The starting design is a 63-residue helical minibinder directed at a DUF2383 domain-containing protein from Eubacteriales.

Target sequence: MHHENTNLLNEVSKASKMGIDAINILLPKIKKEDLKKELKDQCSEYQKLQAKANEAMSEYNVTPSKEKMMEQTMLWGSIQMNTLLDSSEQHIAEMMINGTTMGIIDMTKKLNELEQPKAKEKEIAEEFIENSQAYIDMWKNYL

Starting binder sequence: SSLFSFFFYAFAYAIYRVARELGDDEDIELAREVVDEGDGPDELLAIARRVARKLERARRRRA

Here is the predicted structure of the unmutated complex.
Amino acid sequence: MHHENTNLLNEVSKASKMGIDAINILLPKIKKEDLKKELKDQCSEYQKLQAKANEAMSEYNVTPSKEKMMEQTMLWGSIQMNTLLDSSEQHIAEMMINGTTMGIIDMTKKLNELEQPKAKEKEIAEEFIENSQAYIDMWKNYL
Amino acid sequence: SSLFSFFFYAFAYAIYRVARELGDDEDIELAREVVDEGDGPDELLAIARRVARKLERARRRRA
């Protein structure tokens, strides 16, 4: 039994949760309905993917790692400070592109570190990457 | 670890931008020192709270 598969699933779950949390911090700051809709759509896709990863982990009797308080604090602080001067549509899109890109980079590195990922776990990680790229393309429309 | 570093630097950069908007050279240098010395998030939070309060006060004076 390889911890590799639970490690990849856990990373998808954590990255999805990070995306959910970031969007939930942003949503109260947004007035424009089309921007809210885009954020909610991305949040919904993160929720679906988190659930998929967590369900797959339960098949191995593995519980997802809890997010570290330090990571949550840096996420919250960065969003709060970044929106103090500028909460314009363009700035929100820039923030989303930057954060989503880092998610792709991090997940791609983790996927590439595995020598023999199982097909299902690889598919879930690739789905995270593909969805993330699609949202980056969507957010470019607001720059 | 990559995500932590990303948000840490994003946070520090945002603090820097607020301090620069205020013309607060002291807080600019403090934010730089936290990053350079690898100090923890607690120091960054303290600077953030201070510059946020200064920004709020400055906005009230203009309103």

The binder meets a methionine-rich, largely helical surface with its first and third helices. In helix 1, L3 and F6 rest against target M102, while F4, F7, F8 and F11 gather around target M74. Further along, binder A14, I15 and V18 meet target M81. Helix 3 adds P41, L45, A48 and L55 along the target stretch from M70 to L85. Hydrogen bonds join binder S2 to target D106, the backbone of binder A10 to target N82, and binder R59 to the backbone of target L84.

All structures here, and all verdicts on whether binding rises, falls or holds steady, come from computation rather than measurement. Each candidate carries one substitution in the binder and is compared with the current lead, initially the starting design.

## Candidate 1: F11L

F11L, in helix 1, is predicted to stabilize the complex. The phenylalanine lies against target M74, G77, S78 and M81, and leucine keeps all of these except G77. Elsewhere, binder F7 gains target S78 and binder L45 gains target M74, while binder I15 eases away from target M81. A smaller side chain that is still hydrophobic may let its neighbors settle more comfortably. This candidate becomes the current lead.

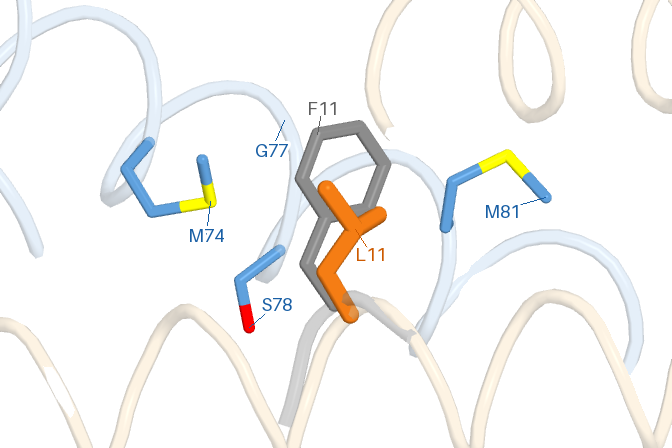
F11L with target M74, G77, S78 and M81, showing the old side chain in gray, the new one in orange and target residues in blue. Each close-up shows one of several predicted models, with close polar atoms joined by dashes; a bond that most other predictions lack is treated as absent in the text.

## Candidate 2: V18L

Predicted affinity is lower with V18L. Both valine and leucine at this helix 1 position touch target M81, L84 and L85, so the extra carbon finds no new partner. Around it, binder R17 gains contact with target L85, but binder E21 and L55 lose theirs. The longer side chain may disturb a cluster that valine already fills. The lead keeps V18.

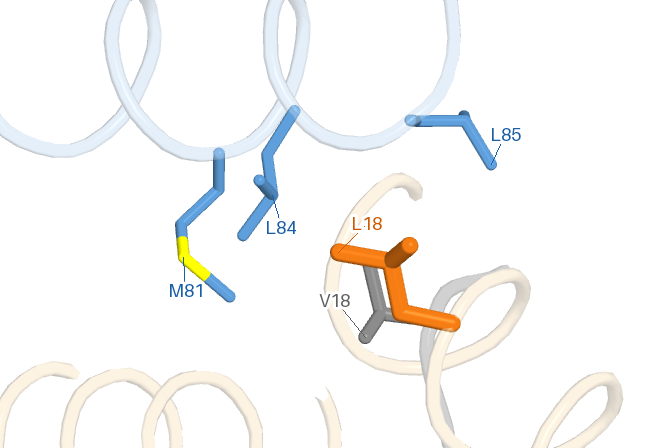
V18L beside target M81, L84 and L85.

## Candidate 3: A48I

A48I is computed to be strongly unfavorable and is dropped. The alanine in helix 3 touches target M81, whereas the isoleucine variant cannot be placed reliably on the target, leaving its contacts unknown. One plausible reading is that the gap accommodates a methyl group and little more.

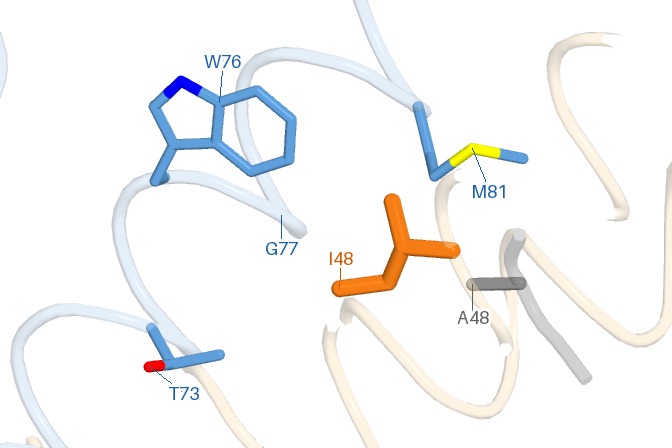
A48I with target T73, W76, G77 and M81.

## Candidate 4: L45M

L45M leaves computed binding essentially unchanged. Leucine in helix 3 lies against target T73 and M74. Methionine retains these and extends to target W76 and G77, while binder L11 also picks up G77. The flexible chain appears to fit, but a wider set of contacts does not by itself mean a predicted gain. The current lead stays as it is.

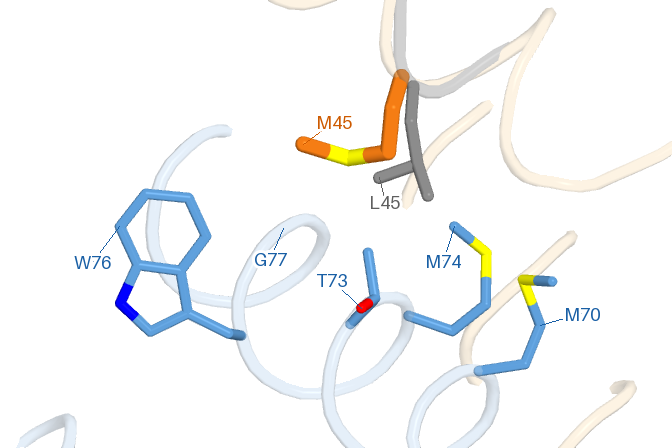
L45M with target M70, T73, M74, W76 and G77.

## Candidate 5: F4M

With F4M, predicted affinity holds about level. Near the start of helix 1, methionine reaches target M70, E71 and M74 just as phenylalanine does. This suggests that an aromatic ring is dispensable here if another long hydrophobic side chain covers the same surface. Without a clear advantage, the substitution is not carried forward.

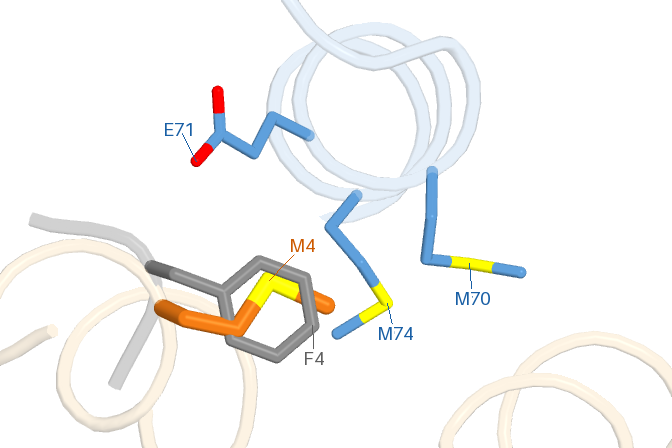
F4M next to target M70, E71 and M74.

## Candidate 6: A48V

A48V brings a large predicted loss. Alanine's contact with target M81 gives way to a complex too uncertain to interpret, as with isoleucine. Both replacements branch at the beta carbon, which puts bulk close to the backbone and suits a helix less well than alanine does. Crowding, a less stable helix or both could be responsible, and A48 remains.

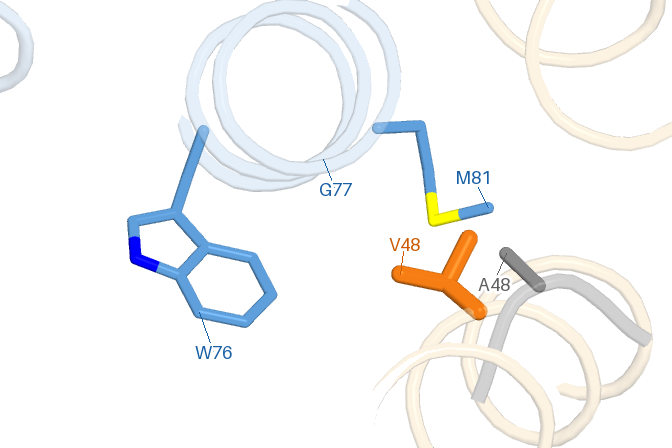
A48V with target W76, G77 and M81.

## Candidate 7: F4V

Computed binding goes down with F4V. Valine still touches target E71 but loses target M70 and M74. Since methionine preserves those contacts and is tolerated, reach is the likely requirement: valine is hydrophobic but seems too short to meet the target's methionines. The lead retains F4.

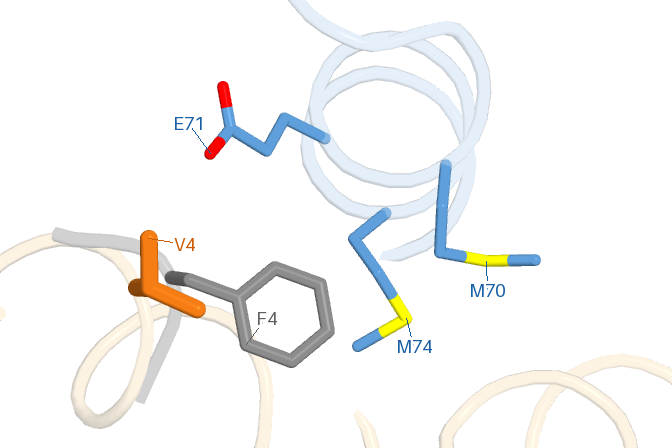
F4V alongside target M70, E71 and M74.

## Candidate 8: R17F

R17F is predicted to destabilize the complex and is set aside. The arginine in helix 1 only grazes target N82, L85, D86 and H91, and phenylalanine keeps just a faint contact with L85. This mostly polar rim probably suits a flexible, charged residue better than a ring with little surface to bury itself against, although such light contacts make the explanation tentative.

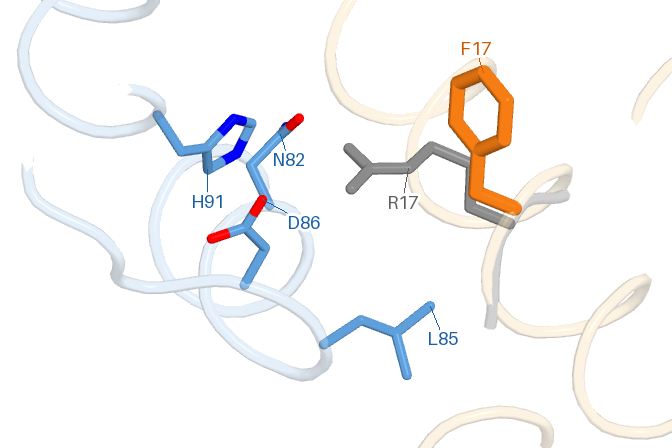
R17F with target N82, L85, D86 and H91.

## Candidate 9: L45I

L45I is computed to be unfavorable. Isoleucine touches target T73 and M74 just as leucine does, so the contacts do not explain the result. Its branch sits nearer the backbone, which may fit this helical site less well than the shape of leucine or methionine. L45 stays.

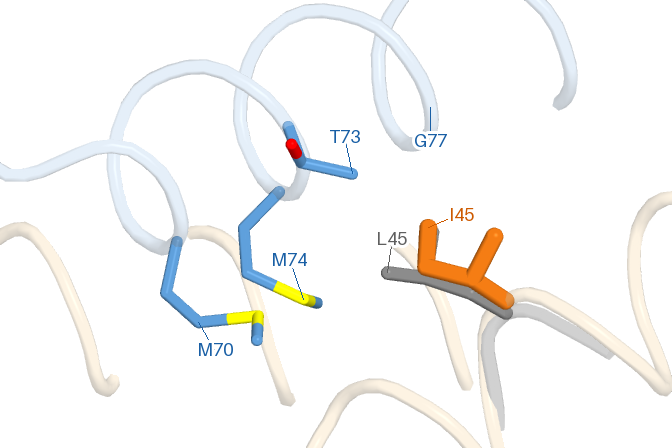
L45I near target M70, T73, M74 and G77.

## Candidate 10: I15M

Predicted affinity falls sharply with I15M. In the current lead, this helix 1 isoleucine merely brushes target M81, and with methionine no dependable binding arrangement emerges. So light a contact cannot readily account for the size of the effect. Isoleucine may help hold the binder's own helices in place, and it is retained.

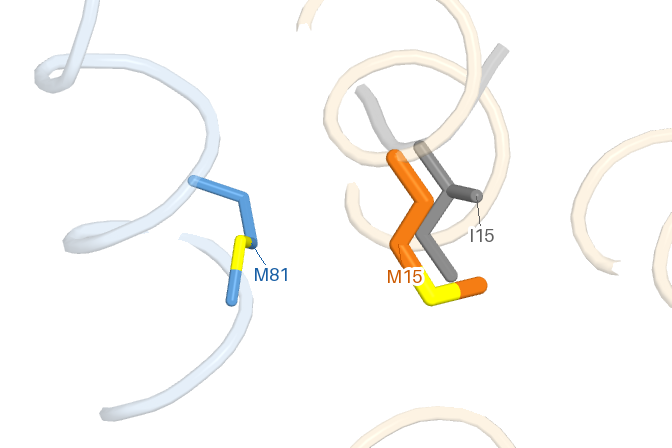
I15M beside target M81.

## Candidate 11: L45F

The outcome for L45F is a predicted loss. The ring meets target T73 and M74, the same partners as leucine, so again the contacts give no explanation. Taken together, the variants suggest that shape matters here: leucine and pliable methionine fit, while a rigid ring or a beta branch fits less well. The lead is unchanged.

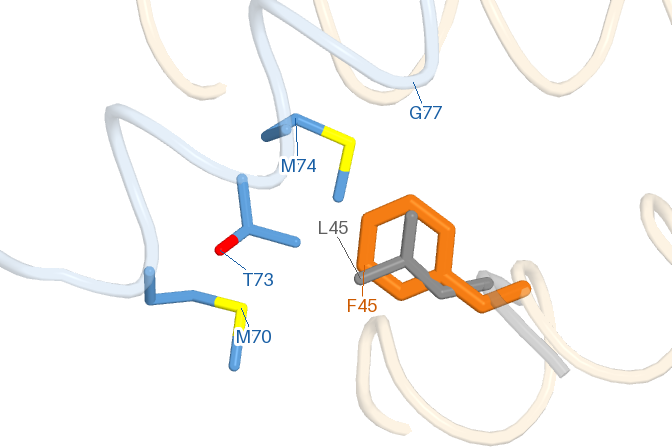
L45F with target M70, T73, M74 and G77.

## Candidate 12: F7L

F7L is predicted to stabilize the complex substantially. Phenylalanine in helix 1 touches target M18, M74, L75 and S78. Leucine gives up M18 and M74, keeps L75 and S78, and gains a hydrogen bond from its backbone to S78.

The effects extend along the helix. Binder S2 now rests against target I105 and adds a backbone hydrogen bond to target D106 and a hydrogen bond to target K109, while binder F6 loses target G99. Removing the ring may let the start of the helix sit more snugly, bringing these polar groups into range. This candidate becomes the current lead, carrying F7L/F11L.

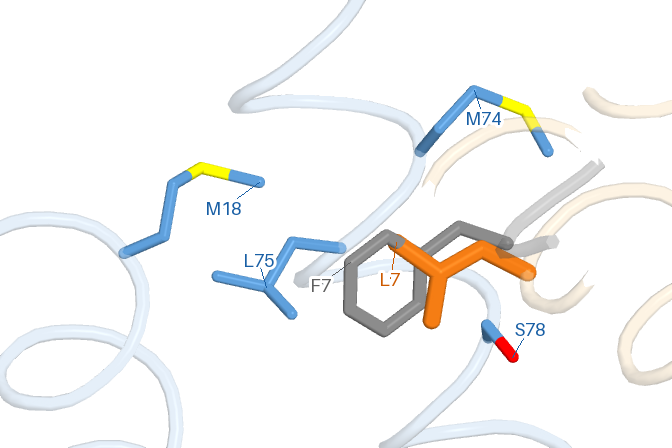
F7L with target M18, M74, L75 and S78.

## Candidate 13: R59F

R59F lowers computed binding. Arginine, late in helix 3, donates a hydrogen bond to the backbone of target L84. The phenylalanine side chain cannot do this and finds no lasting contact with the target. Losing a polar anchor with nothing in return is the likely cause, so R59 is kept.

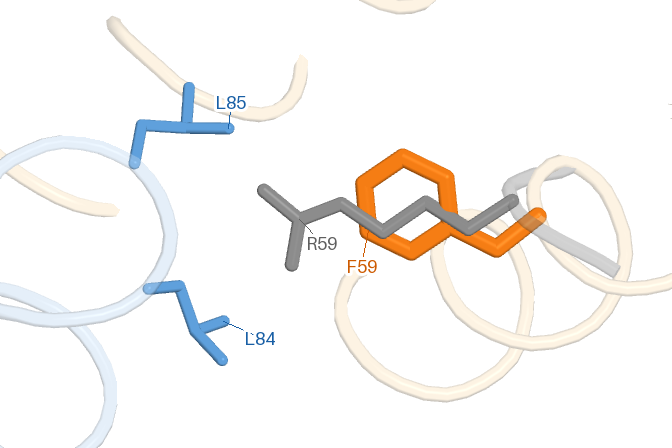
R59F near target L84 and L85.

## Candidate 14: V18R

V18R is predicted to destabilize the complex severely. Valine nestles among target M81, L84 and L85, while the arginine variant has no reliably modelled position on the target. A long, charged side chain is probably a poor match for this nonpolar patch. Together with the milder predicted loss for leucine, this points to a need for a compact hydrophobic residue, and valine stays.

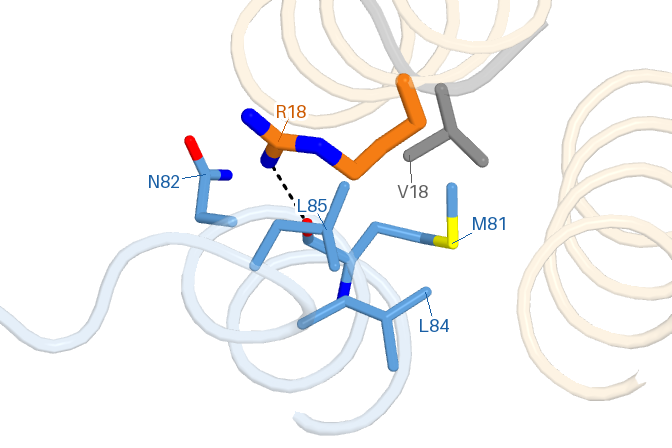
V18R with target M81, N82, L84 and L85.

## Candidate 15: S1Y

Computed binding drops steeply with S1Y. The serine at the binder's N-terminus lightly touches target D106, and tyrosine only skims target M102, D106 and K109. Binder L7 gains target M74, but binder S2 loses its contact with target I105, its backbone hydrogen bond to D106 and its hydrogen bond to K109. These are the same S2 interactions that arrived with F7L, which suggests that the bulky ring unseats the tip of the helix. The substitution is not kept.

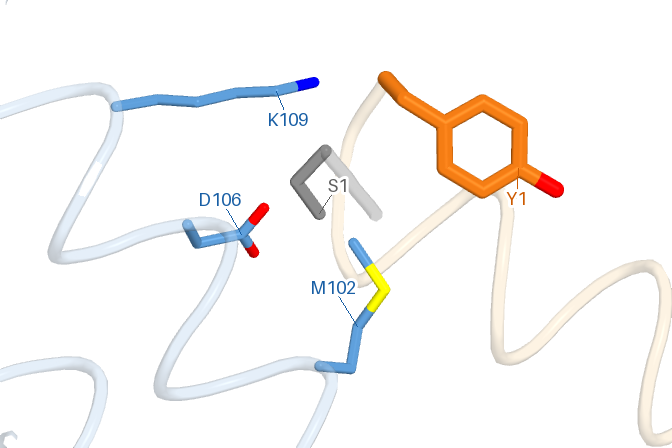
S1Y beside target M102, D106 and K109.

## Candidate 16: A14I

A14I is computed to be highly unfavorable and is also left behind. Alanine in helix 1 sits against target M81 and N82. The isoleucine variant yields no trustworthy model of the complex, so any explanation rests on the lead's structure. As at binder position 48, the helices probably approach too closely to admit a larger, branched side chain.

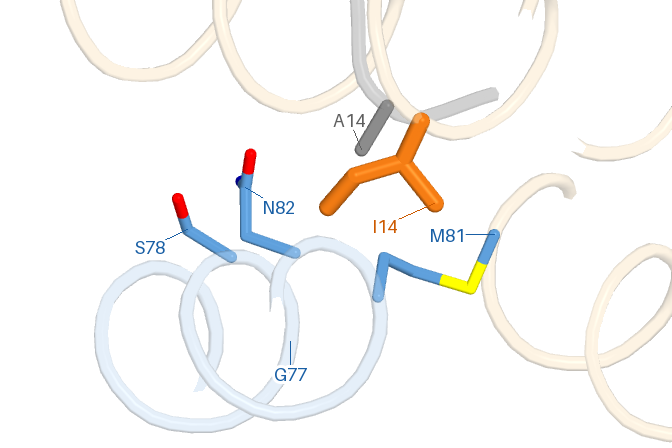
A14I, with the variant overlaid on the earlier design's pose, beside target G77, S78, M81 and N82.

## Candidate 17: L11N

Predicted affinity is lower for L11N. Leucine touches target M74, S78 and M81, but asparagine holds on to S78 alone, and binder V18 also loses target M81. Asparagine is close to leucine in size, yet its polar amide is a poor partner for methionines. The earlier predicted gain from F11L therefore seems to depend on reducing bulk while staying hydrophobic. L11 remains.

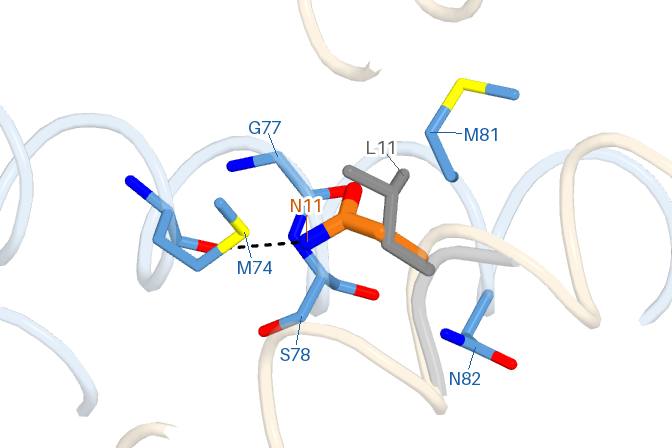
L11N with target M74, G77, S78, M81 and N82.

## What this target wants from a binder

The best design overall is candidate 12, carrying F7L/F11L. Its predicted affinity is much higher than that of the starting design, and its interface is modelled with confidence.

Final binder sequence: SSLFSFLFYALAYAIYRVARELGDDEDIELAREVVDEGDGPDELLAIARRVARKLERARRRRA

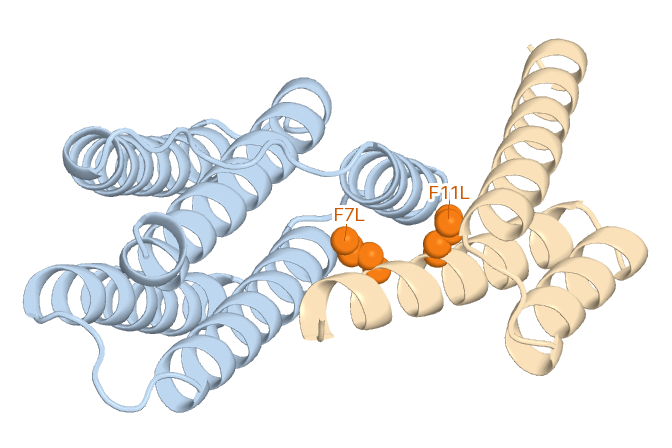
The whole final complex, with the target in pale blue, the binder in pale orange and the side chains that differ from the start as orange spheres.

The predictions favor a closely fitted hydrophobic face along target M70, M74, L75, M81, L84 and L85. Leucine is preferred to phenylalanine at binder positions 7 and 11, on either side of target S78, and to asparagine at 11. Binder position 4 needs the reach of phenylalanine or methionine, and position 45 takes leucine or methionine. Around target M81, the favored binder residues are alanine at 14 and 48, isoleucine at 15 and valine at 18. Binder L3 and F6 cover target M102, and binder P41, V51 and L55 extend the nonpolar face, though none of these was varied.

At the edges, the predictions favor polar anchors: binder S2 bonding to target D106 and K109, and binder R59 to the backbone of target L84. The backbones of binder L3, L7 and A10 add hydrogen bonds to target D106, S78 and N82, respectively.

The computed results argue against aromatic rings at binder positions 1, 17, 45 and 59, branched replacements for the close-set alanines, a short side chain at 4, and polar or charged groups at 11 or 18. On this surface, they favor a side chain that fits its space over one that simply touches more of the target.